The target is a phage tail terminator family protein from Clostridium, possibly a single domain of it.

Target sequence: MIIEIYKSVILKLKKIIKNSGFNGLKIIDEEVEGTIIRPSIKLTLDDVNSQNLTSEYNNNNLKFRLYFFAKDRNKYKLDNLKMSELLVKELTFIEVDDIGIEIEELQIETVDTVLVCSFSINYYEINNKKNYDSDNEEFMENLIYEEEI

Starting minibinder sequence: NREFNFEFENREELVDALLDLGDEMSSIKSREERRKFARELSRQVRGQGPAIRRIVQIVVLHVFHNRKPSRKQLEELLRKLQ

Backbone model:
């Protein structure tokens, strides 16, 4: 489920950008040696937490971070404001298999000219196991990190 | 268009509405029509508080696994999601 959510976030970002004043903006999906391409967006999945909500449901919390690198690092303020306005307006939900999953806890700040947008996605899974923990090939793809805050 | 109401005076009425929602979705035999219903539901629930948004998502998930949430399950979920 994590891979599907990650891909859906990328697809959502592509749609938002295509229909905006940032049409043609590059989305960087992997670490690149050397200078960061400008203008661009980089998306990272920073944290994954899984916990039992009940004996029958799991809650998976995925924390994403988005970096926007304005075209001109010395004239970034207006572009960062425009990107902030766009993300606040449009980065509100994703669709996974035609089901809307809400983007939560959206926070935007500028750090050293770079716009940093943090957000969370919660998705829930039904435990198909008969109250036993087992390795099962069904769609019980649990998260690597299981930590309660 | 189907309009959904999530304003209730107490938890018991909310649980009843969620059970009815699950029954309504389960009565839709076409998976494509169920997905359309779920998409419209998700769009309308965005104006609600986080507990309602999350429990509606769980109800939808339950139905797509050909299951119905029980009253006890919904009551426990509401306590946990607050």
């Amino acid at each position: 489920m994590i891979i599907e959510i990650y891909k859906s976030v990328i697809l959502k970002l592509k749609k938002i950008i295509k229909n905006s004043g940032f049409n043609g903006l590059k989305i960087i999906d992997e670490e690149v040696e050397g200078t960061i391409i400008r203008p661009s967006i980089k998306l990272t999945l920073d944290d994954v937490n899984s916990q039992n909500l009940t004996s029958e449901y799991n809650n998976n919390n995925l924390k994403f971070r988005l970096y926007f690198f304005a075209k001109d690092r010395n004239k970034y303020k207006l572009d960062n404001l425009k990107m902030s306005e766009l993300l606040v307006k449009e980065l509100t939900f994703i669709e996974v298999d035609d089901i809307g999953i809400e983007i939560e806890e959206l926070q935007i700040e500028t750090v050293d000219t770079v716009l940093v947008c943090s957000f969370s996605i919660n998705y829930y899974e039904i435990n198909n196991k008969k109250n036993y923990d087992s390795d099962n090939e069904e769609f019980m793809e649990n998260l690597i990190y299981e930590e309660e805050i | 268009n189907r309009e959904f109401n999530f304003e209730f005076e107490n938890r018991e009425e909310l649980v009843d509405a969620l059970l009815d929602l699950g029954d309504e979705m389960s009565s839709i035999k076409s998976r494509e029509e169920r997905r359309k219903f779920a998409r419209e539901l998700s769009r309308q629930v965005r104006g609600q508080g986080p507990a309602i948004r999350r429990i509606v998502q769980i109800v939808v998930l339950h139905v797509f696994h050909n299951r119905k949430p029980s009253r006890k399950q919904l009551e426990e979920l509401l306590r946990k999601l607050q």

Every structure and every change in binding that follows is a computed prediction, and none has been measured.

## Round 1: positions 46 and 62

We begin with R46Q in the binder's second helix and H62T in its third. The starting design has no reliable modelled pose, so we cannot say what either old residue touches.

Predicted affinity following these substitutions turns out higher, and this design becomes the incumbent, the one we build on. Q46 grazes the target's T92 and F93, while T62 hydrogen-bonds to the target's Y57. That bond may help anchor the helix, though the two effects cannot be separated.

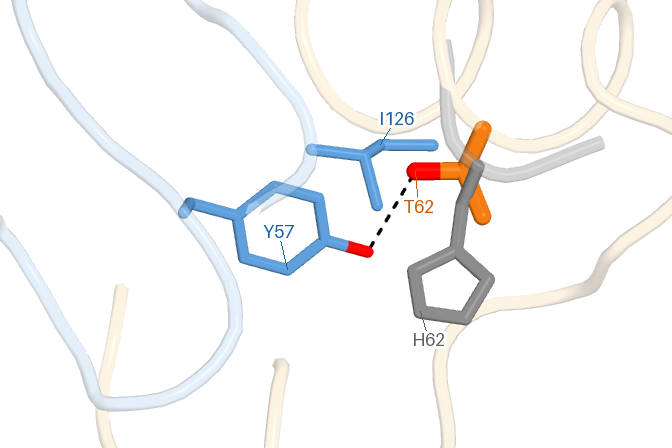
H62T beside the target's Y57 and I126, with the old side chain in gray, the new one in orange and target residues in blue. Only one of the repeated predictions is pictured each time, with dashes for its possible hydrogen bonds; the text goes by what most predictions agree on, which may be fewer bonds.

## Round 2: positions 42 and 54

Next come S42Q in helix 2 and R54S in helix 3. The serine only brushes the target's G100; the arginine forms a salt bridge with its E104 and lies against its Y124.

The pair is computed to be strongly favorable for binding, and we keep both. Q42 rests on G100 and hydrogen-bonds to its backbone. S54 gives up the salt bridge but bonds to Y124, and the binder's Q57 gains a bond to that tyrosine's backbone. Perhaps the longer glutamine spans a gap while the small serine lets helix 3 settle closer.

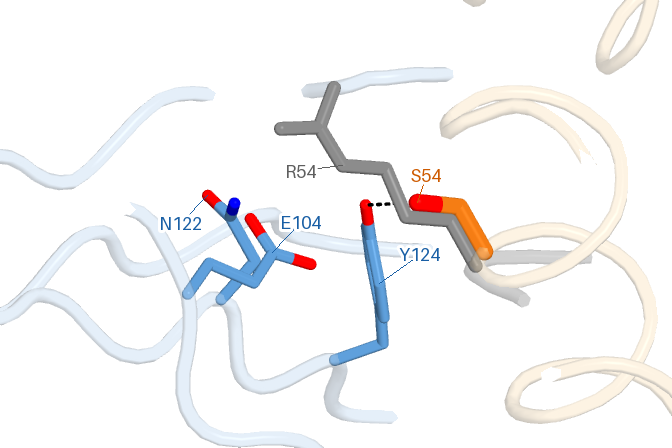
R54S with the target's E104, N122 and Y124.

## Round 3: positions 54 and 77

Now we try S54T, at the serine bonded to the target's Y124, and L77F in helix 4, where leucine sits against the target's L53, T54 and Y57.

Carrying these, the binder is predicted to attach much less firmly, so the incumbent stays. No dependable pose remains to inspect. Both substitutions add bulk, and crowding is a plausible cause.

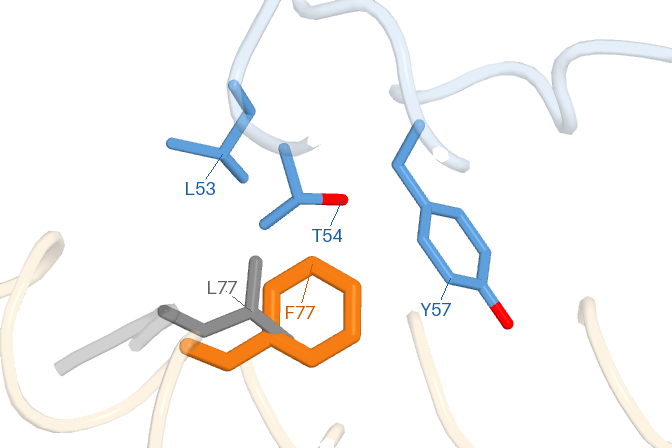
L77F with the target's L53, T54 and Y57.

## Round 4: positions 57 and 67

Here we have Q57E in helix 3 and R67K in the following loop. The glutamine bonds to the backbone of the target's N122 and Y124; the arginine skims its I126 and N131.

This is expected to weaken binding, and we set it aside. E57 still leans on Y124 but loses the backbone bonds, while K67 just reaches I126. Glutamate cannot donate a hydrogen bond as glutamine does, which may explain the loss.

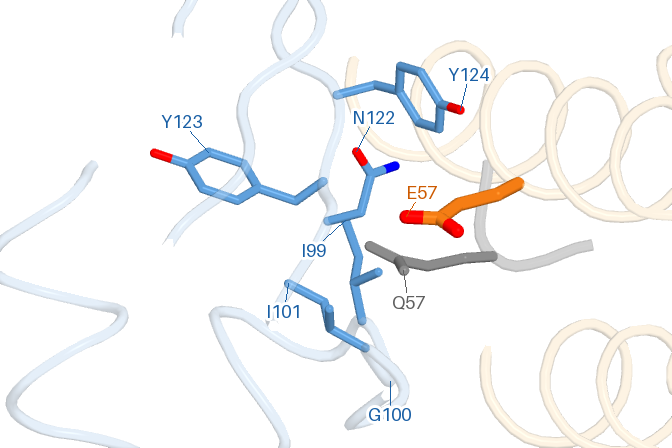
Q57E near the target's I99, G100, N122 and Y124.

## Round 5: positions 42 and 45

Q42R and V45L both fall in helix 2. The glutamine holds the backbone of the target's G100, and the valine has no lasting target contact.

Modelled affinity comes out lower, and neither is kept. R42 lies on the target's F93 and G100 without the hydrogen bond, and L45 stays off the target. The binder's R39 and F64 lose packing, and Q57 loses its bond to the target's Y124. Arginine may fit poorly enough to unsettle its neighbors.

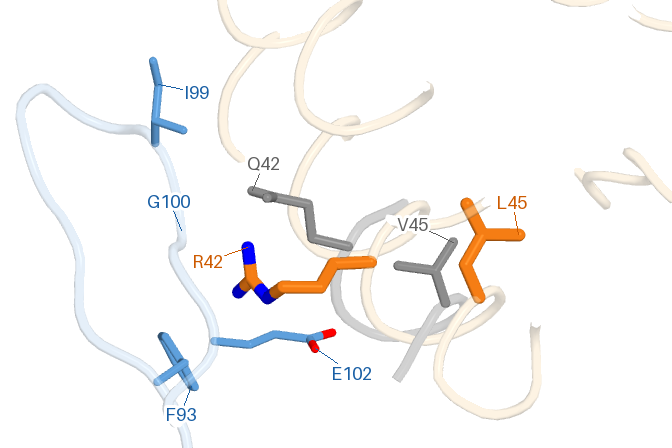
Q42R and V45L with the target's F93, I99, G100 and E102.

## Round 6: positions 76 and 77

In helix 4 we make E76Q and L77Y. The glutamate touches the target's T54 and sits near the like charge of its E56; the leucine contacts its L53, T54 and Y57.

The pair is predicted to be very unfavorable for binding and is dropped. Q76 hardly reaches T54. Y77 bonds to E56, as the binder's Q73 now does, but leaves L53. The new polar bonds apparently cannot replace leucine's snug fit.

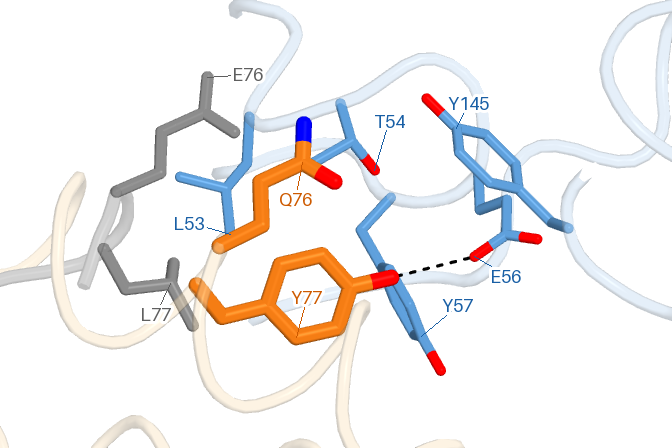
L77Y and E76Q with the target's L53, T54, E56 and Y57.

## Round 7: positions 31 and 57

R31E alters a helix 2 arginine paired with the target's D98. Q57A shortens the glutamine bonded to the backbone of its N122 and Y124.

With both, the modelled binder attaches less firmly, and the incumbent holds. E31 makes no steady contact, and A57 keeps only its packing on Y124. The pose moves, and the binder's R35 and R39 lose their salt bridges to the target's D98 and E95. An acid facing this acidic patch is a likely liability, as is losing the backbone bonds.

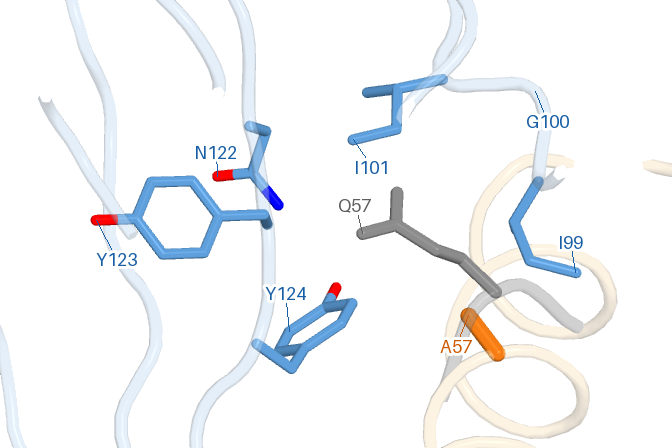
Q57A near the target's I99, G100, N122 and Y124.

## Round 8: positions 65 and 76

We turn to H65Y in helix 3 and E76I in helix 4. The histidine rests on the target's I126, the glutamate on its T54.

We expect weaker binding from this pair, so we leave it behind. Y65 keeps the I126 contact, I76 only grazes T54, and the binder's L81 comes off the target's L53. Looser packing along helix 4 may outweigh any relief of charge repulsion.

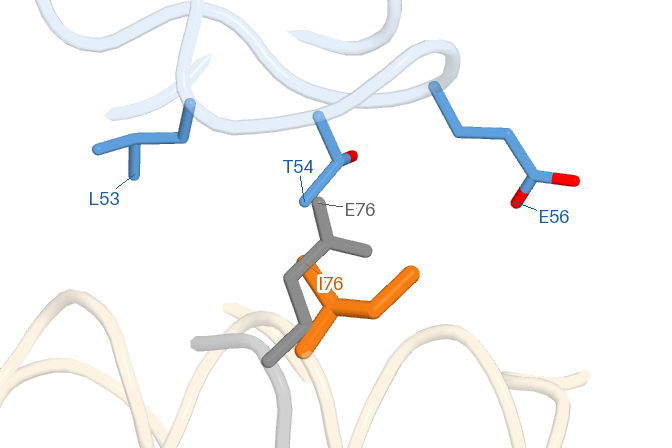
E76I with the target's L53, T54 and E56.

## Round 9: positions 50 and 67

P50K replaces a helix 3 proline with no steady target contact. R67F replaces the loop arginine that skims the target's I126 and N131.

Computed affinity turns out higher, giving us a new incumbent. The pose shifts: K50 forms a salt bridge with the target's E104 and a hydrogen bond with its N122, while F67 lies against its K129. The binder's L81 also reaches the target's Y124. Lysine complements the acid, and a ring can pack along a lysine's hydrocarbon stem, so either substitution could contribute.

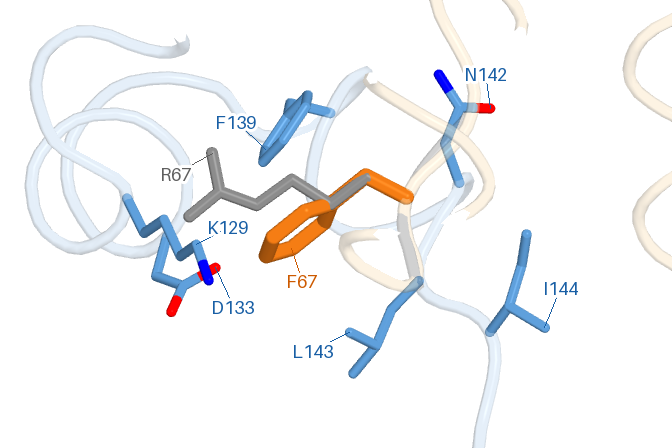
R67F, with the old binder laid onto the new pose, near the target's K129, D133, F139 and I144.

## Round 10: positions 67 and 77

F67N and L77Q make two nonpolar residues polar. The phenylalanine touches the target's K129; the leucine, its L53, T54 and Y57.

These are computed to be highly unfavorable for binding, and we discard them. N67 loses steady contact, and Q77 retains only L53. In the shifted pose the binder's R53 pairs with the target's E104, but that seems poor compensation for the lost nonpolar packing.

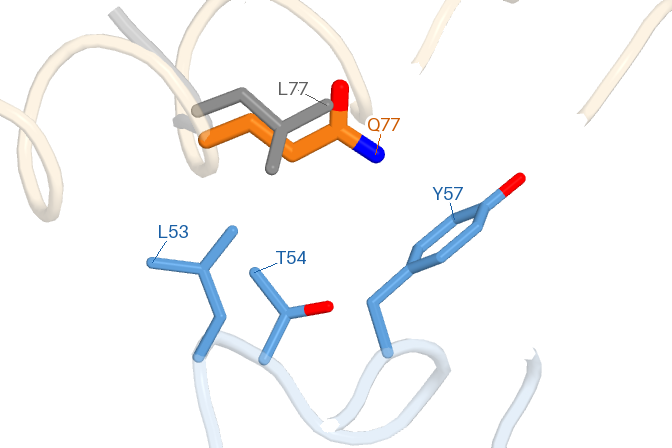
L77Q with the target's L53, T54 and Y57.

## Round 11: positions 71 and 73

R71E and Q73L lie in helix 4. The arginine has no persistent target contact, and the glutamine leans on the target's E56.

So changed, the binder is predicted to hold less firmly, and the incumbent remains. E71 stays clear of the target, while L73 moves onto its Y57. The binder's F67 picks up the target's E141, but L77 loses T54 and Y57, and L81 loses Y124. The new leucine may be displacing better packing.

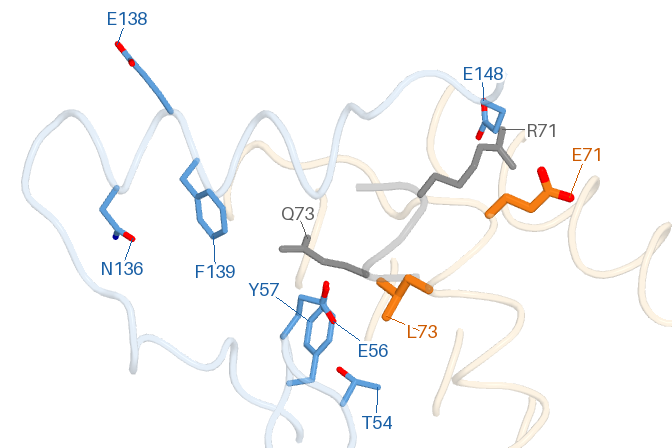
Q73L and R71E with target residues including T54, E56, Y57 and E138.

## Round 12: positions 31 and 77

R31S removes the arginine paired with the target's D98, and L77N replaces the leucine on its L53, T54 and Y57.

The pair is expected to weaken binding greatly and is not adopted. S31 has no steady partner. N77 bonds to T54 and touches Y57 but leaves L53, and the binder's K80 loses its bond to the L53 backbone. Every replacement of L77 so far accompanies a large predicted loss, suggesting that leucine's shape and nonpolar character both matter.

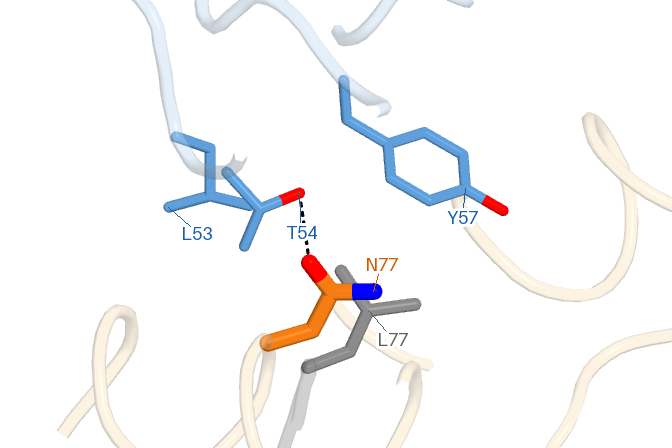
L77N with the target's L53, T54 and Y57.

## Round 13: positions 30 and 76

S30A changes a loop serine with no regular target contact. E76Y changes the glutamate beside the target's T54 and E56.

Predicted affinity ends up lower, so we keep the incumbent. A30 remains uninvolved and Y76 still touches T54, though the binder's K80 loses its bond to the target's L53. These small differences do not clearly explain the result.

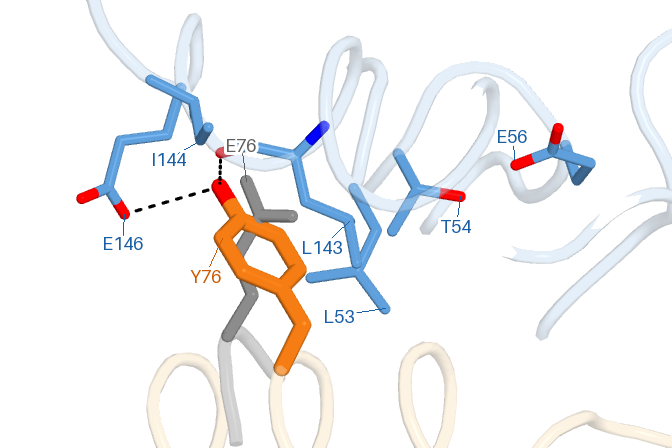
E76Y with target residues including L53, T54, E56 and I144.

## Round 14: positions 29 and 80

Next are K29R, at a loop lysine with no steady contact, and K80L in helix 4, where lysine packs against the target's L53 and bonds to its backbone.

The pair is about neutral for predicted binding, and the incumbent stands. R29 reaches the target's I149, and the binder's R39 gains contact with its F93. L80 keeps the packing without the bond, so that bond is either dispensable or offset by the gains.

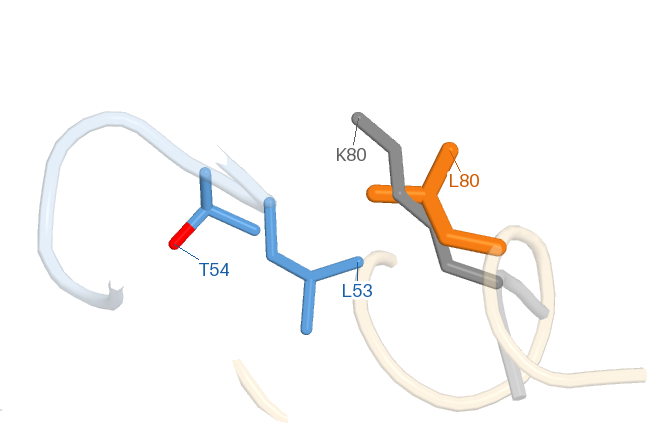
K80L with the target's L53 and T54.

## Round 15: positions 58 and 64

I58V and F64L trim helix 3. The isoleucine contacts the target's Y57 and Y124, and the phenylalanine covers its D98.

Carrying them, the binder is computed to attach less firmly, and we pass them over. V58 keeps both tyrosines, but L64 merely brushes the target's D97 and I99. The pose slides: the binder's Q42 moves from G100 to D98 and I99, and R31 loses its salt bridge. The larger side chains may keep the helices in register.

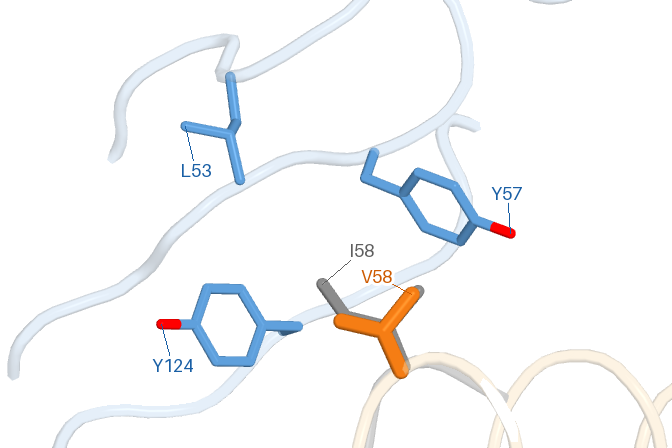
I58V with the target's L53, Y57 and Y124.

## Round 16: positions 58 and 65

Still in helix 3, we try I58M, against the target's Y57 and Y124, and H65E, against its I126.

This is expected to reduce binding, so neither carries forward. M58 adds the target's L53 and E65 stays on I126, yet the binder's K50 and K80 lose hydrogen bonds and L81 leaves the target's Y124. Methionine may intrude on its neighbors, or the added acid may suit this acidic target poorly.

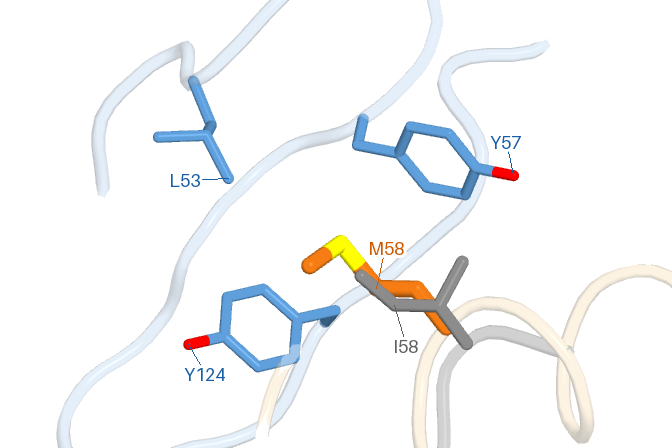
I58M with the target's L53, Y57 and Y124.

## Round 17: positions 65 and 80

H65W and K80Y put larger rings where the histidine touches the target's I126 and the lysine holds its L53.

Modelled affinity turns out lower, leaving the incumbent in place. W65 extends to the target's K129 and Y80 to its T54, but the backbone bond to L53 disappears and the binder's L81 slips off L53 too. The extra bulk may disturb more than it adds.

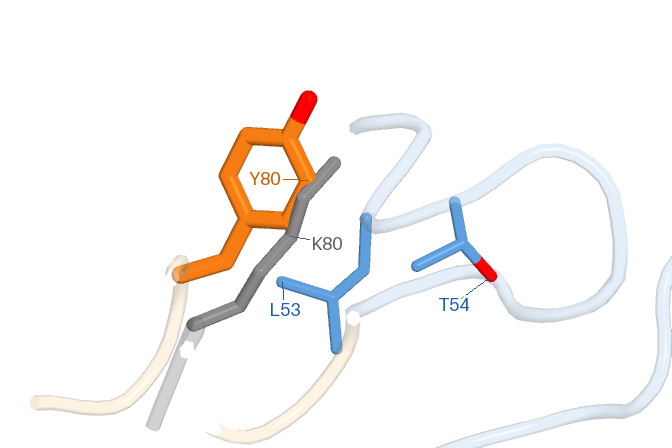
K80Y with the target's L53 and T54.

## Round 18: positions 64 and 76

F64L changes the ring on the target's D98, and E76K reverses the charge next to its T54 and E56.

The pair is predicted to be unfavorable for binding and is not retained. L64 moves to the target's I99, while K76 touches T54 without pairing with E56. The binder's K50 and Q57 lose hydrogen bonds, and R39 loses packing on the target's E95, as it did with F64L before. That repeat hints that the ring steadies this region.

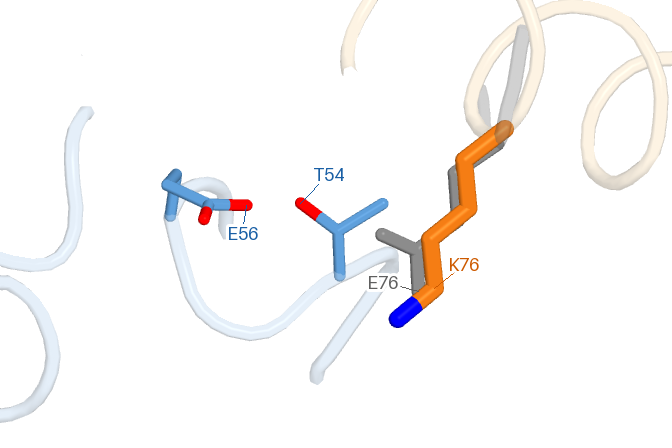
E76K with the target's T54 and E56.

## What the predictions favor

The best design is the incumbent from round 9, carrying S42Q, R46Q, P50K, R54S, H62T and R67F. It has a confidently modelled interface and is predicted to bind far better than the start.

Final sequence: NREFNFEFENREELVDALLDLGDEMSSIKSREERRKFARELQRQVQGQGKAIRSIVQIVVLTVFHNFKPSRKQLEELLRKLQ

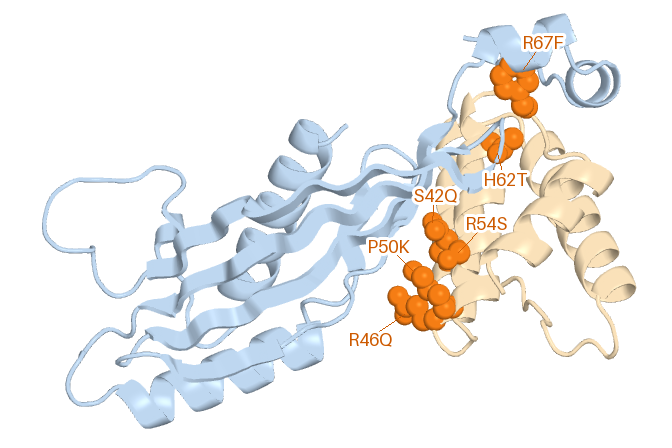
The final complex, with the target in pale blue, the binder in pale orange and side chains that differ from the start as orange spheres.

Because substitutions come in pairs, our lessons about single positions are inferences. The predictions favor a nonpolar core, with the binder's I58, L61, L77 and L81 covering the target's L53, Y57 and Y124. Leucine at 77 looks especially hard to replace. Nearby, they favor the binder's F64 on the target's D98, H65 on its I126 and F67 on its K129.

Around that core, they favor well-placed hydrogen bonds: glutamines at binder positions 42 and 57 to the backbone of the target's G100 and Y124, a small serine at 54 to Y124, and threonine at 62 to Y57. They also favor positive side chains facing the target's acids, with the binder's R31 and R35 at D98, R39 at E95, R53 at E102 and K50 at E104.

They argue against aromatic or polar replacements at binder position 77, trimming F64, enlarging H65, and acids at 31 or 57. Even the binder's E76, despite the like charge beside it, is best left alone, since no design replacing it is predicted to bind as well.